# Refining a Nanobody Against a Four Helix Bundle Protein, One Trial at a Time

The target is a four helix bundle protein from Archaea.

Target sequence: MQDFKKLKVWQESRELVKEIYKITEKFPMNEQYGITSQMRRAVTSISANIAEGCGKATQKEFRRFLVIANGSNKEVENFLIISNDLGYVNGVQLGEISQRYEKIGKMLTSLIKKLR

Starting nanobody, the first template, numbered sequentially along the chain: EVQLVESGGGLVQPGGSLRLSCAASGFTVSTYIMAWFRQAPGKEREGVSGILSEFGVIYYADSVKGRFTISSDNAKNTVYLQMNSLRPEDTAVYYCAREKEDFSDILDASGYAYWGKGTLVTVSS

Co-folded model of the target and the binder:
Amino acid sequence: MQDFKKLKVWQESRELVKEIYKITEKFPMNEQYGITSQMRRAVTSISANIAEGCGKATQKEFRRFLVIANGSNKEVENFLIISNDLGYVNGVQLGEISQRYEKIGKMLTSLIKKLR
Amino acid sequence: EVQLVESGGGLVQPGGSLRLSCAASGFTVSTYIMAWFRQAPGKEREGVSGILSEFGVIYYADSVKGRFTISSDNAKNTVYLQMNSLRPEDTAVYYCAREKEDFSDILDASGYAYWGKGTLVTVSS
């Protein structure tokens, strides 16, 4: 079992959660149960699945949860692009946040390969 | 060329502590899975602990969990094994190892291609 608090990809995902919650505070109220809710669910699933995987007894099970977390990371990318299309997130904001989810994606992909 | 040089072994009484060092050259420690293995006389080599410091991944064998701590100093390209609360059954030659590329099982010796010469740890009254 892993201590998820020491896992660097979890630490990065924790920061992404904060960034997403902050940026969605300014989204229109009519998105409260729409894209705001969906984006917050997706981003918290990244960190939650990493942490859950760290609690598993085998490397195979750990890897499996990292694959799920990577899917959630892609979901966040999707919602941010859509939010930019809708005018909720400008290009500068998108560019800044994209560095974080791209880094998480690279870390997850690399770690998943190492754990085969 | 890849080289791994262990140090820090010695004779210690039960309950004592030792710190093993593995100085690596020819590659960057932080980007590879590094591990400590041990082999007692007449026994098979067994995994003790592993680290992939780039990602903060650490594994311990159940027999050493809570007593041993693996770490790395990436600036010195060195991996450490802090061994506390030592027991006579910890007596072994301790080896530092680096993974083969495309490897996935951190505590299985078959996943490692580069080995140090080992350092002897003896725990005896």

Every structure and every outcome below is computed, not measured; no experiment has checked any of these effects.

## 1. Y32T, F55R and E99Q

Three substitutions enter together, one in each CDR loop of the binder. Tyr32 (CDR1) makes only slight contact with the target's Lys114. Phe55 (CDR2) pairs backbone to backbone with the target's Lys8 and rests its ring on Met107, Ser110 and Leu111. Glu99 (CDR3) forms a salt bridge with Lys114.

The variant is predicted to engage the target less strongly than the template does, so the template stays as it is. The model gives no reliable placement for the new side chains. One plausible factor is charge: F55R brings a positive side chain close to the target's Lys8. The trial cannot separate the three effects.

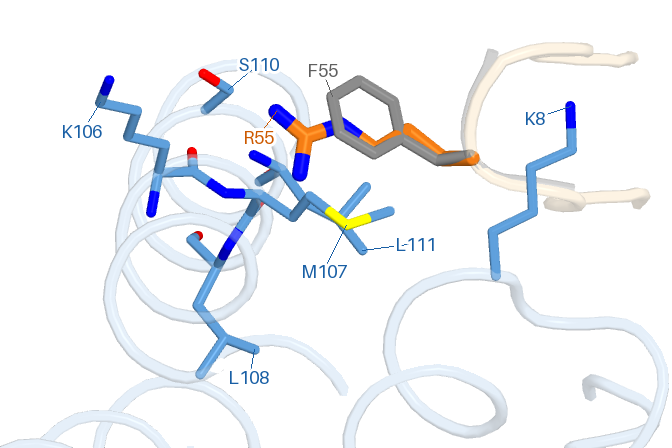
F55R laid onto the earlier design's pose, with the old side chain in gray, the new one in orange and target residues including Lys8, Met107, Ser110 and Leu111 in blue. In every panel, a dashed line is a polar contact in that particular model; the text goes by what most predictions agree on, which may be fewer bonds.

## 2. F55Y, D105S and I106V

Position 55 changes again, now to tyrosine, which keeps the ring and adds a hydroxyl. In CDR3, Asp105 only grazes the target's Gln59, while Ile106 packs against that same residue. D105S removes a negative charge, and I106V trims a hydrophobic side chain.

Annotation for the binder: the three substitutions together are predicted to make it bind the target worse. The template is unchanged. Because the new side chains cannot be placed with confidence, the contacts do not explain the result, and no single substitution can be blamed.

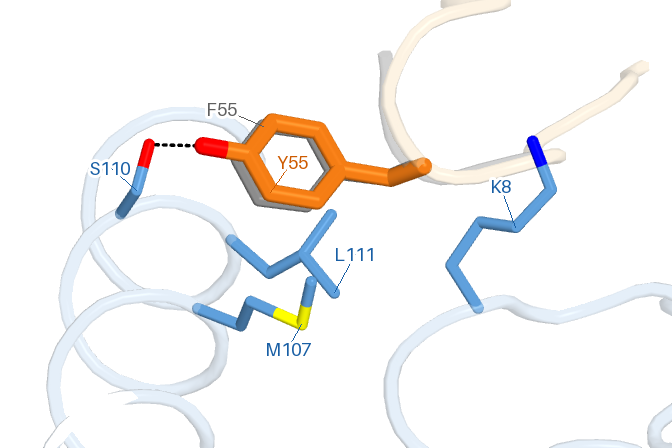
F55Y beside the target's Lys8, Met107, Ser110 and Leu111.

## 3. F55Q

This trial tests one substitution alone. In the template, Phe55 still pairs with the target's Lys8 through its backbone and packs on Met107, Ser110 and Leu111. Glutamine replaces the aromatic ring with a flexible, polar side chain.

If the binder is given F55Q, it will likely bind the target better. The substitution is carried forward. Gln55 keeps the backbone pairing with Lys8 and the packing on Met107 and Leu111, and its side chain gains a hydrogen bond to the backbone of Met107. Elsewhere, the binder's Ile33 now packs on Lys114, while Ser53 loses its backbone hydrogen bond to Lys8. The new polar contact may repay the lost packing on Ser110.

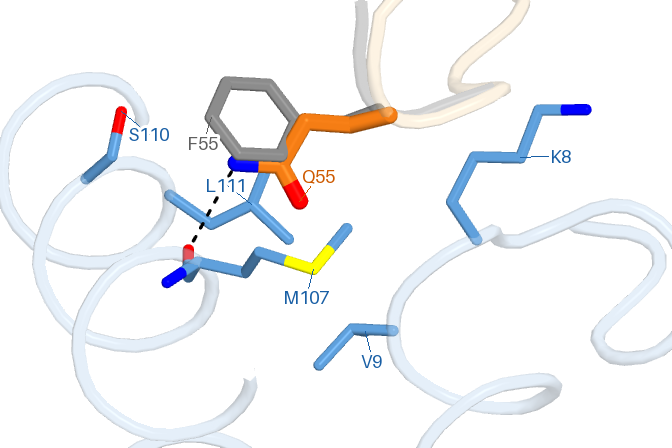
F55Q beside the target's Lys8, Met107, Ser110 and Leu111.

## 4. Y32Q, I58T and E99Y

Tyr32 still makes only slight contact with Lys114. Ile58, in CDR2, gives a backbone hydrogen bond to the target's Gln2. Glu99 holds its salt bridge with Lys114, which tyrosine cannot form.

Together, these substitutions are predicted to reduce affinity for the target by a large margin, and the template stays. The model again offers no dependable placement for the new residues, so the source of the loss remains open. The missing salt bridge is a candidate, but it is bundled with two other changes.

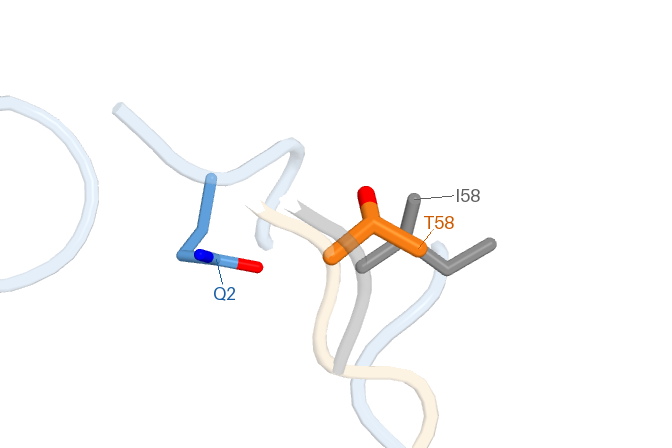
I58T beside the target's Gln2.

## 5. F103I, D105E and A113G

All three substitutions lie in CDR3. Phe103 packs on the target's Lys114, Asp105 skims Gln59, and Ala113 has no steady contact with the target. The changes are mild in character: one hydrophobic residue for another, one acid for a longer acid, and the loss of a methyl group.

The complex formed by the target and this variant is likely no different from the one formed with the template, which is retained. Ile103 pairs with Lys114 through its backbone instead of packing on it, and Glu105 touches Gln59 as lightly as Asp105 did. The similar chemistry of the replacements fits the similar outcome.

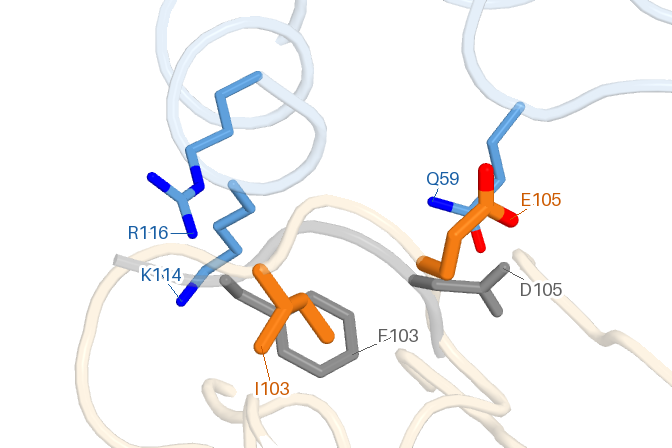
F103I and D105E beside the target's Gln59, Lys114 and Arg116.

## 6. S104G, D105R and I106D

Three neighbors in CDR3 change at once. Ser104 and Ile106 each give a backbone hydrogen bond to the target's Gln59, and Ile106 also packs on it. Asp105 sits lightly against the same residue. The set removes a side chain, reverses a charge and puts an acid in place of a hydrophobic group.

This variant is predicted to engage the target far less strongly than the template does, and nothing is carried forward. None of the three new residues has a trustworthy placement. Burying less hydrophobic surface at position 106 could contribute, but the trial does not isolate it.

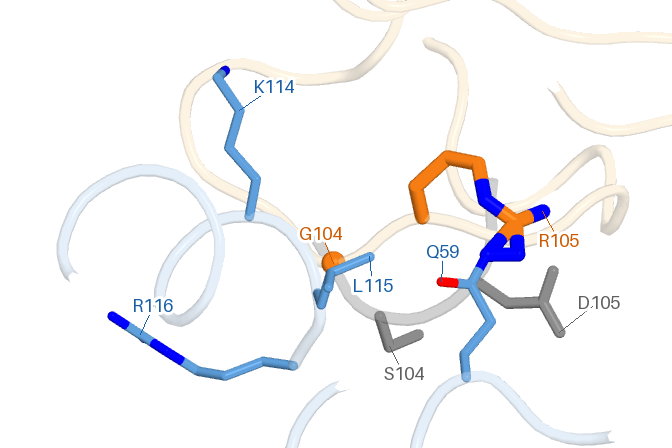
S104G and D105R beside the target's Gln59, Lys114, Leu115 and Arg116.

## 7. Y59F, E99P and F103Q

Tyr59, in CDR2, packs on the target's Gln2 and Gln59. Glu99 forms the salt bridge with Lys114, and Phe103 packs on that lysine. The substitutions remove a hydroxyl, a negative charge and an aromatic ring, respectively.

Annotation for the binder: the trio is predicted to make it bind the target better. All three substitutions join the template. Phe59 keeps Gln59 but not Gln2, and Pro99 has no steady contact. Gln103 pairs with Lys114 through its backbone and adds a backbone hydrogen bond to Gln59. The binder's Glu54 now forms a salt bridge with Lys114, and Asp102 packs on it, though Gln55 no longer packs on Met107. Glu54 may thus make up for the charge lost at position 99; which substitution helps most is unknown.

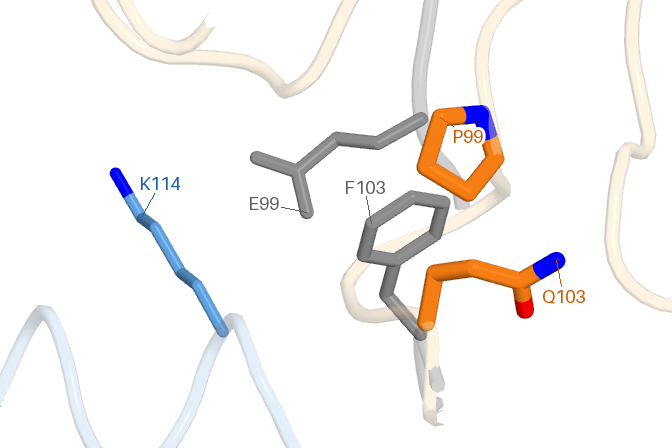
F103Q and E99P beside the target's Lys114.

## 8. I33A, Q55F and S104L

Ile33, in CDR1, packs on the target's Lys114. Gln55 pairs with Lys8, hydrogen-bonds to the backbone of Met107 and packs on Leu111. Ser104 gives a backbone hydrogen bond to Gln59. Q55F restores the residue of the starting design, now in a changed setting.

If the binder is given these three substitutions, it will likely bind the target better, and all of them are carried forward. Ala33 loses its contact. Phe55 keeps the Lys8 pairing and packs on Met107, Ser110, Leu111 and Lys114. Leu104 keeps Gln59 and adds backbone pairing with Lys114 and Arg116. There are costs: Glu54 gives up its salt bridge with Lys114, and Asp102 gives up one with Arg116. The wider hydrophobic packing of Phe55 is a likely contributor, though the gain belongs to the set.

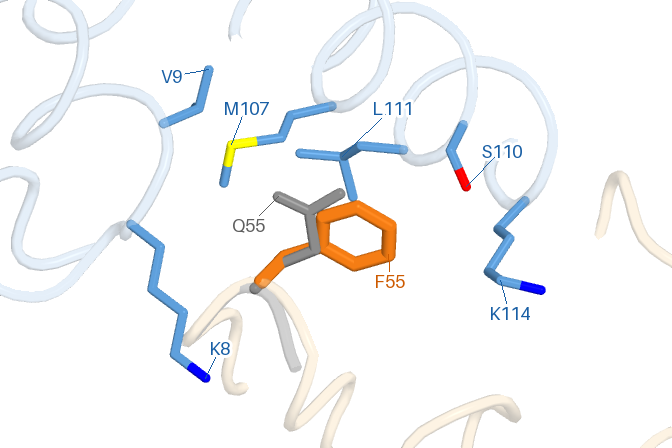
Q55F beside the target's Lys8, Met107, Ser110, Leu111 and Lys114.

## 9. S53T, G56L and D102E

Ser53, in CDR2, gives a backbone hydrogen bond to the target's Lys8. Gly56 lies lightly against Lys6, Leu7 and Lys8. In the current template, Asp102 packs on Lys113 and Lys114 and forms a salt bridge with Lys114.

Together, the substitutions are predicted to reduce affinity for the target, and the template stays. Thr53 has no steady contact, and the backbone hydrogen bonds that Glu54 and Phe55 made to Lys8 vanish as well. Glu102 only brushes the two lysines, despite keeping its negative charge. Gln103 gains a backbone hydrogen bond to Arg116. The added bulk at position 56 may disturb this stretch of CDR2, but that is an inference from a combined change.

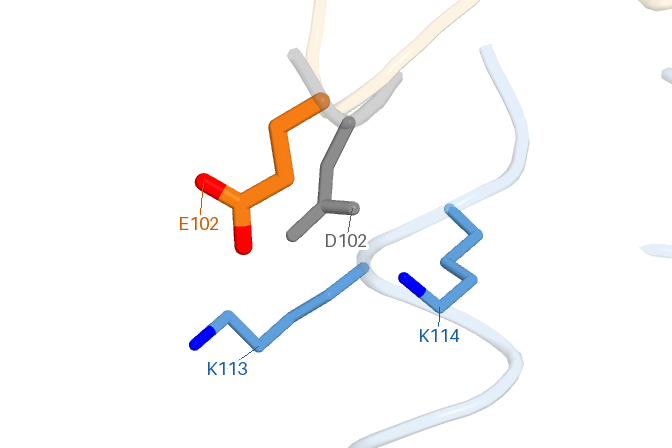
D102E beside the target's Lys113 and Lys114.

## 10. I58L, D102Y and I106V

Ile58 gives its backbone hydrogen bond to the target's Gln2. Asp102 keeps the salt bridge with Lys114 and packs on Lys113 and Lys114. Ile106 gives a backbone hydrogen bond to Gln59 and packs on Leu115.

The complex formed with this variant is likely looser than with the template, which is kept. Leu58 preserves the Gln2 contact. Tyr102 packs on Lys114 but, being uncharged, cannot form the salt bridge. Val106 keeps Gln59 and loses Leu115. The side chain of Gln103 also drops its hydrogen bond to the backbone of Ile112. The lost charge pairing is a reasonable suspect, though not the only one.

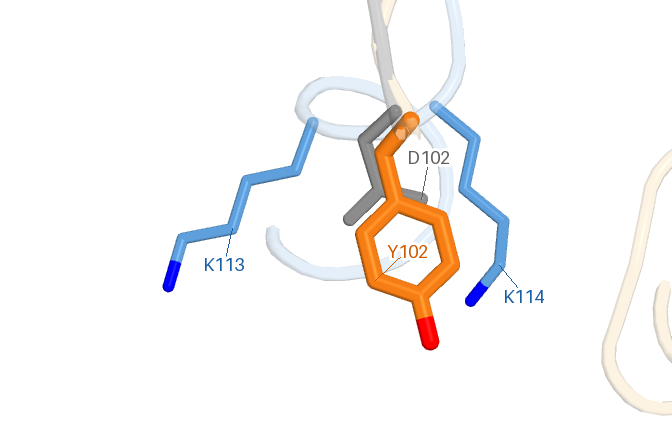
D102Y beside the target's Lys113 and Lys114.

## 11. L104E

This substitution stands alone. Leu104 gives a backbone hydrogen bond to the target's Gln59 and pairs through its backbone with Lys114 and Arg116. Glutamate trades a hydrophobic side chain for a charged one.

The L104E variant is predicted to engage the target far less strongly than the template does, so leucine stays. Glu104 keeps Gln59 and packs on Arg116, but its backbone pairing with Lys114 and Arg116 is gone. Next to it, the side chain of Gln103 loses its hydrogen bonds to the backbones of Ile112 and Leu115 and its packing on Lys113. An acid near basic residues might be expected to help; here, the lost contacts appear to outweigh any such benefit.

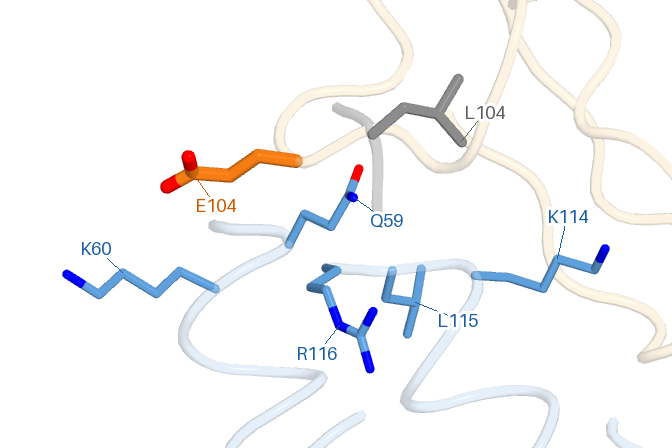
L104E beside the target's Gln59, Lys114, Leu115 and Arg116.

## 12. E54T, I58V and F59L

These substitutions fall in and beside CDR2. Glu54 gives a backbone hydrogen bond to the target's Lys8, and Ile58 gives one to Gln2. Phe59 packs on Gln59 and Leu115.

Annotation for the binder: this set is predicted to make it bind the target much worse. The template does not change. Thr54 and Val58 both keep their backbone hydrogen bonds. Leu59 still packs on Gln59 but no longer reaches Leu115, and contacts from Thr31 to Lys114 and from Gln103 to Ile112 disappear. Losing the aromatic ring at position 59 may matter, but the set does not single it out.

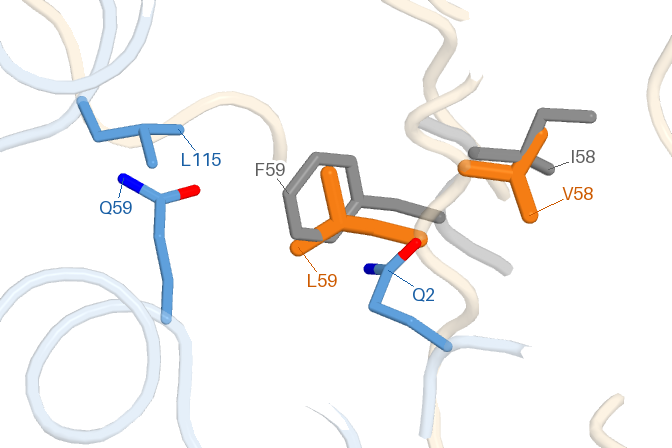
F59L and I58V beside the target's Gln2, Gln59 and Leu115.

## 13. L52F, F55Y and I58F

Leu52 packs on the target's Lys114. Phe55 pairs with Lys8 and packs on Met107, Ser110, Leu111 and Lys114. Ile58 holds Gln2 through its backbone. All three positions now receive an aromatic residue.

If the binder is given these substitutions, it will likely bind the target much worse, and the template is retained. Phe52 adds packing on Leu115, and Phe58 keeps Gln2. Tyr55 gains a hydrogen bond to Ser110 but loses both the Lys8 pairing and the packing on Met107. The polar hydroxyl may suit this largely hydrophobic spot poorly, although the three changes cannot be told apart.

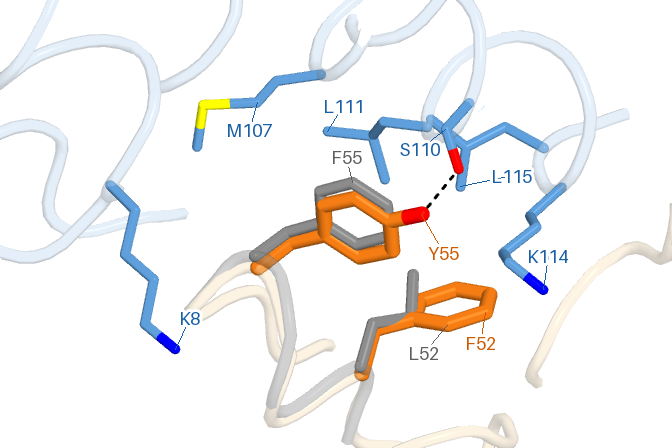
F55Y and L52F beside the target's Lys8, Met107, Ser110, Leu111, Lys114 and Leu115.

## 14. E54W, D105T and D108A

Each substitution removes an acid from the binder. Glu54 gives a backbone hydrogen bond to the target's Lys8, Asp105 lightly touches Gln59 and Arg116, and Asp108 forms a salt bridge with Arg116.

Together, they are predicted to reduce affinity for the target greatly, and none is carried forward. The new side chains have no reliable placement. Since the target's surface here is rich in lysine and arginine, losing three negative charges at once is a plausible reason.

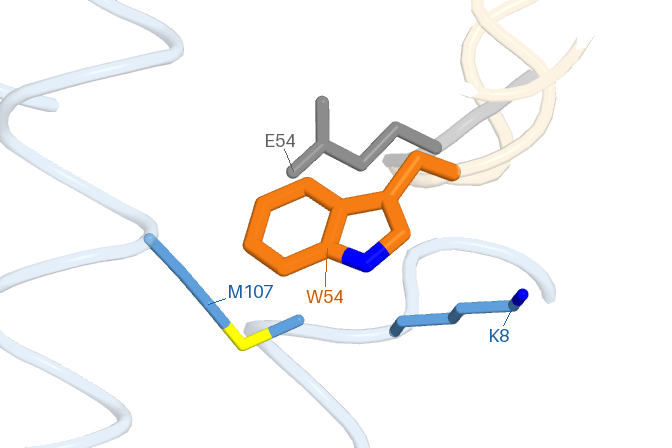
E54W beside the target's Lys8 and Met107.

## 15. F59Y, Q103I and D105E

Phe59 packs on the target's Gln59 and Leu115. Gln103 is busier: its side chain hydrogen-bonds to the backbones of Ile112, Lys113 and Leu115, its backbone pairs with Lys113 and Lys114, and it packs on Lys113. Asp105 grazes Gln59 and Arg116.

The complex formed with this variant is likely much looser than with the template, which stays. Ile103 retains only the backbone pairing with Lys114. Tyr59 loses Leu115, and Glu105 touches only Gln59. Isoleucine has no polar side-chain group to replace glutamine's hydrogen bonds, which probably contributes to the loss.

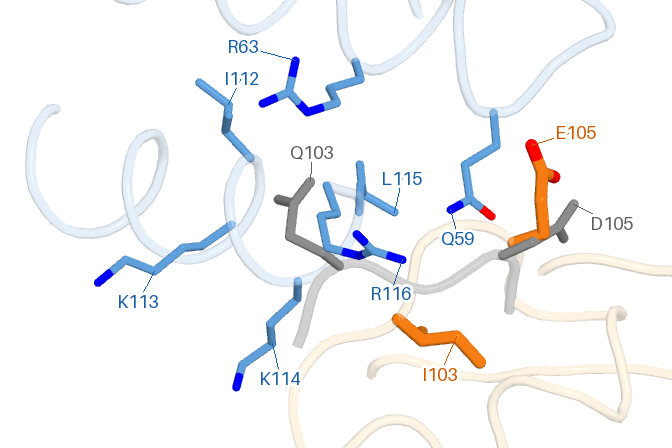
Q103I and D105E beside the target's Gln59, Ile112, Lys113, Lys114, Leu115 and Arg116.

## 16. F55Y, G56Y and V57Q

Three consecutive CDR2 residues change. Phe55 keeps its Lys8 pairing and broad packing, Gly56 lies lightly against Lys6, Leu7 and Lys8, and Val57 packs on the target's Leu7, Phe62 and Leu111.

This variant is predicted to engage the target far less strongly than the template does, and the template remains. No new side chain is placed with confidence. Exchanging Val57 for a polar glutamine beside three hydrophobic target residues could be part of the cause, as could the large side chain at position 56.

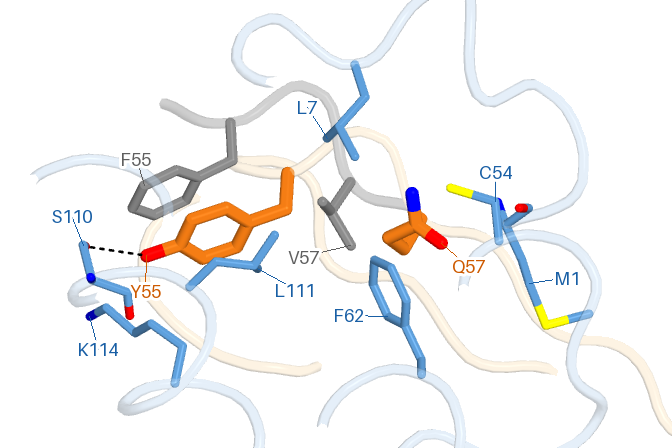
F55Y and V57Q beside the target's Leu7, Phe62, Ser110, Leu111 and Lys114.

## 17. L104A

Position 104 is tested alone once more. Leu104 still holds Gln59, Lys114 and Arg116 through its backbone. Alanine stays hydrophobic but is much smaller.

Annotation for the binder: L104A is predicted to make it bind the target much worse, so leucine is kept. Ala104 retains the hydrogen bond to Gln59 but loses the pairing with Lys114 and Arg116. Gln103 again loses its side-chain hydrogen bonds to the backbones of Ile112 and Leu115 and its packing on Lys113. The smaller side chain may hold this part of CDR3 in place less well.

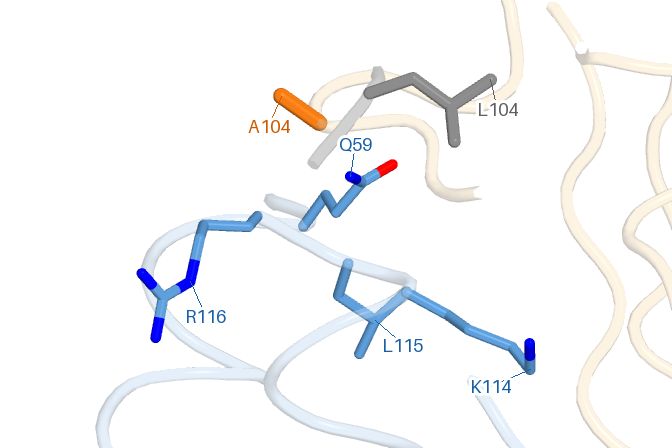
L104A beside the target's Gln59, Lys114, Leu115 and Arg116.

## The final design

The best design overall is the template set in trial 8. It differs from the start by I33A, Y59F, E99P, F103Q and S104L, with position 55 back to phenylalanine. It is predicted to bind far better than the starting design, and its modelled interface carries moderate confidence.

Final nanobody: EVQLVESGGGLVQPGGSLRLSCAASGFTVSTYAMAWFRQAPGKEREGVSGILSEFGVIFYADSVKGRFTISSDNAKNTVYLQMNSLRPEDTAVYYCARPKEDQLDILDASGYAYWGKGTLVTVSS

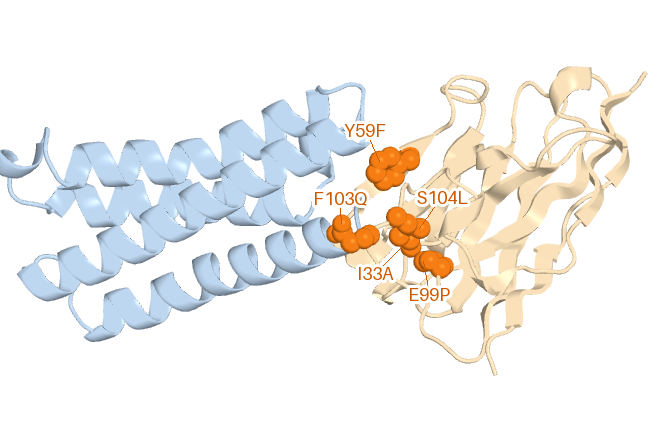
The whole final complex, with the target in pale blue, the binder in pale orange and the side chains that differ from the start as orange spheres.

## What this target wants from a binder

The predictions favor a binder that joins hydrophobic packing to backbone pairing along the target's basic C-terminal stretch. The clearest lesson is at position 104: in the final setting, leucine is favored over both glutamate and alanine, each tested alone. Its neighbor, position 103, appears to want glutamine, whose side chain can reach the target's backbone; isoleucine there fared poorly, though in a set.

Position 55 depends on its setting. Glutamine alone improved the starting design, yet phenylalanine returned as part of a better set. Tyrosine appeared only in sets that fared worse, as did arginine. Nearby, a hydrophobic residue at 57 and phenylalanine at 59 fit the target's Leu7, Phe62, Leu111 and Leu115, while glycine at 56 seems safer than a bulky residue.

Acids suit the target's Lys114 and Arg116, with Asp102 and Asp108 the main examples. Their placement matters: glutamate at 102 lost the salt bridge, and the one from Glu99 proved dispensable within a successful set. At 58 and 106, isoleucine is the cautious choice, since every replacement tried came in a set that fared worse.

The predictions therefore advise against shrinking or charging position 104, crowding position 56, or stripping away several acids together. Except at position 104 and for the early F55Q, these lessons rest on combined substitutions and should be held loosely.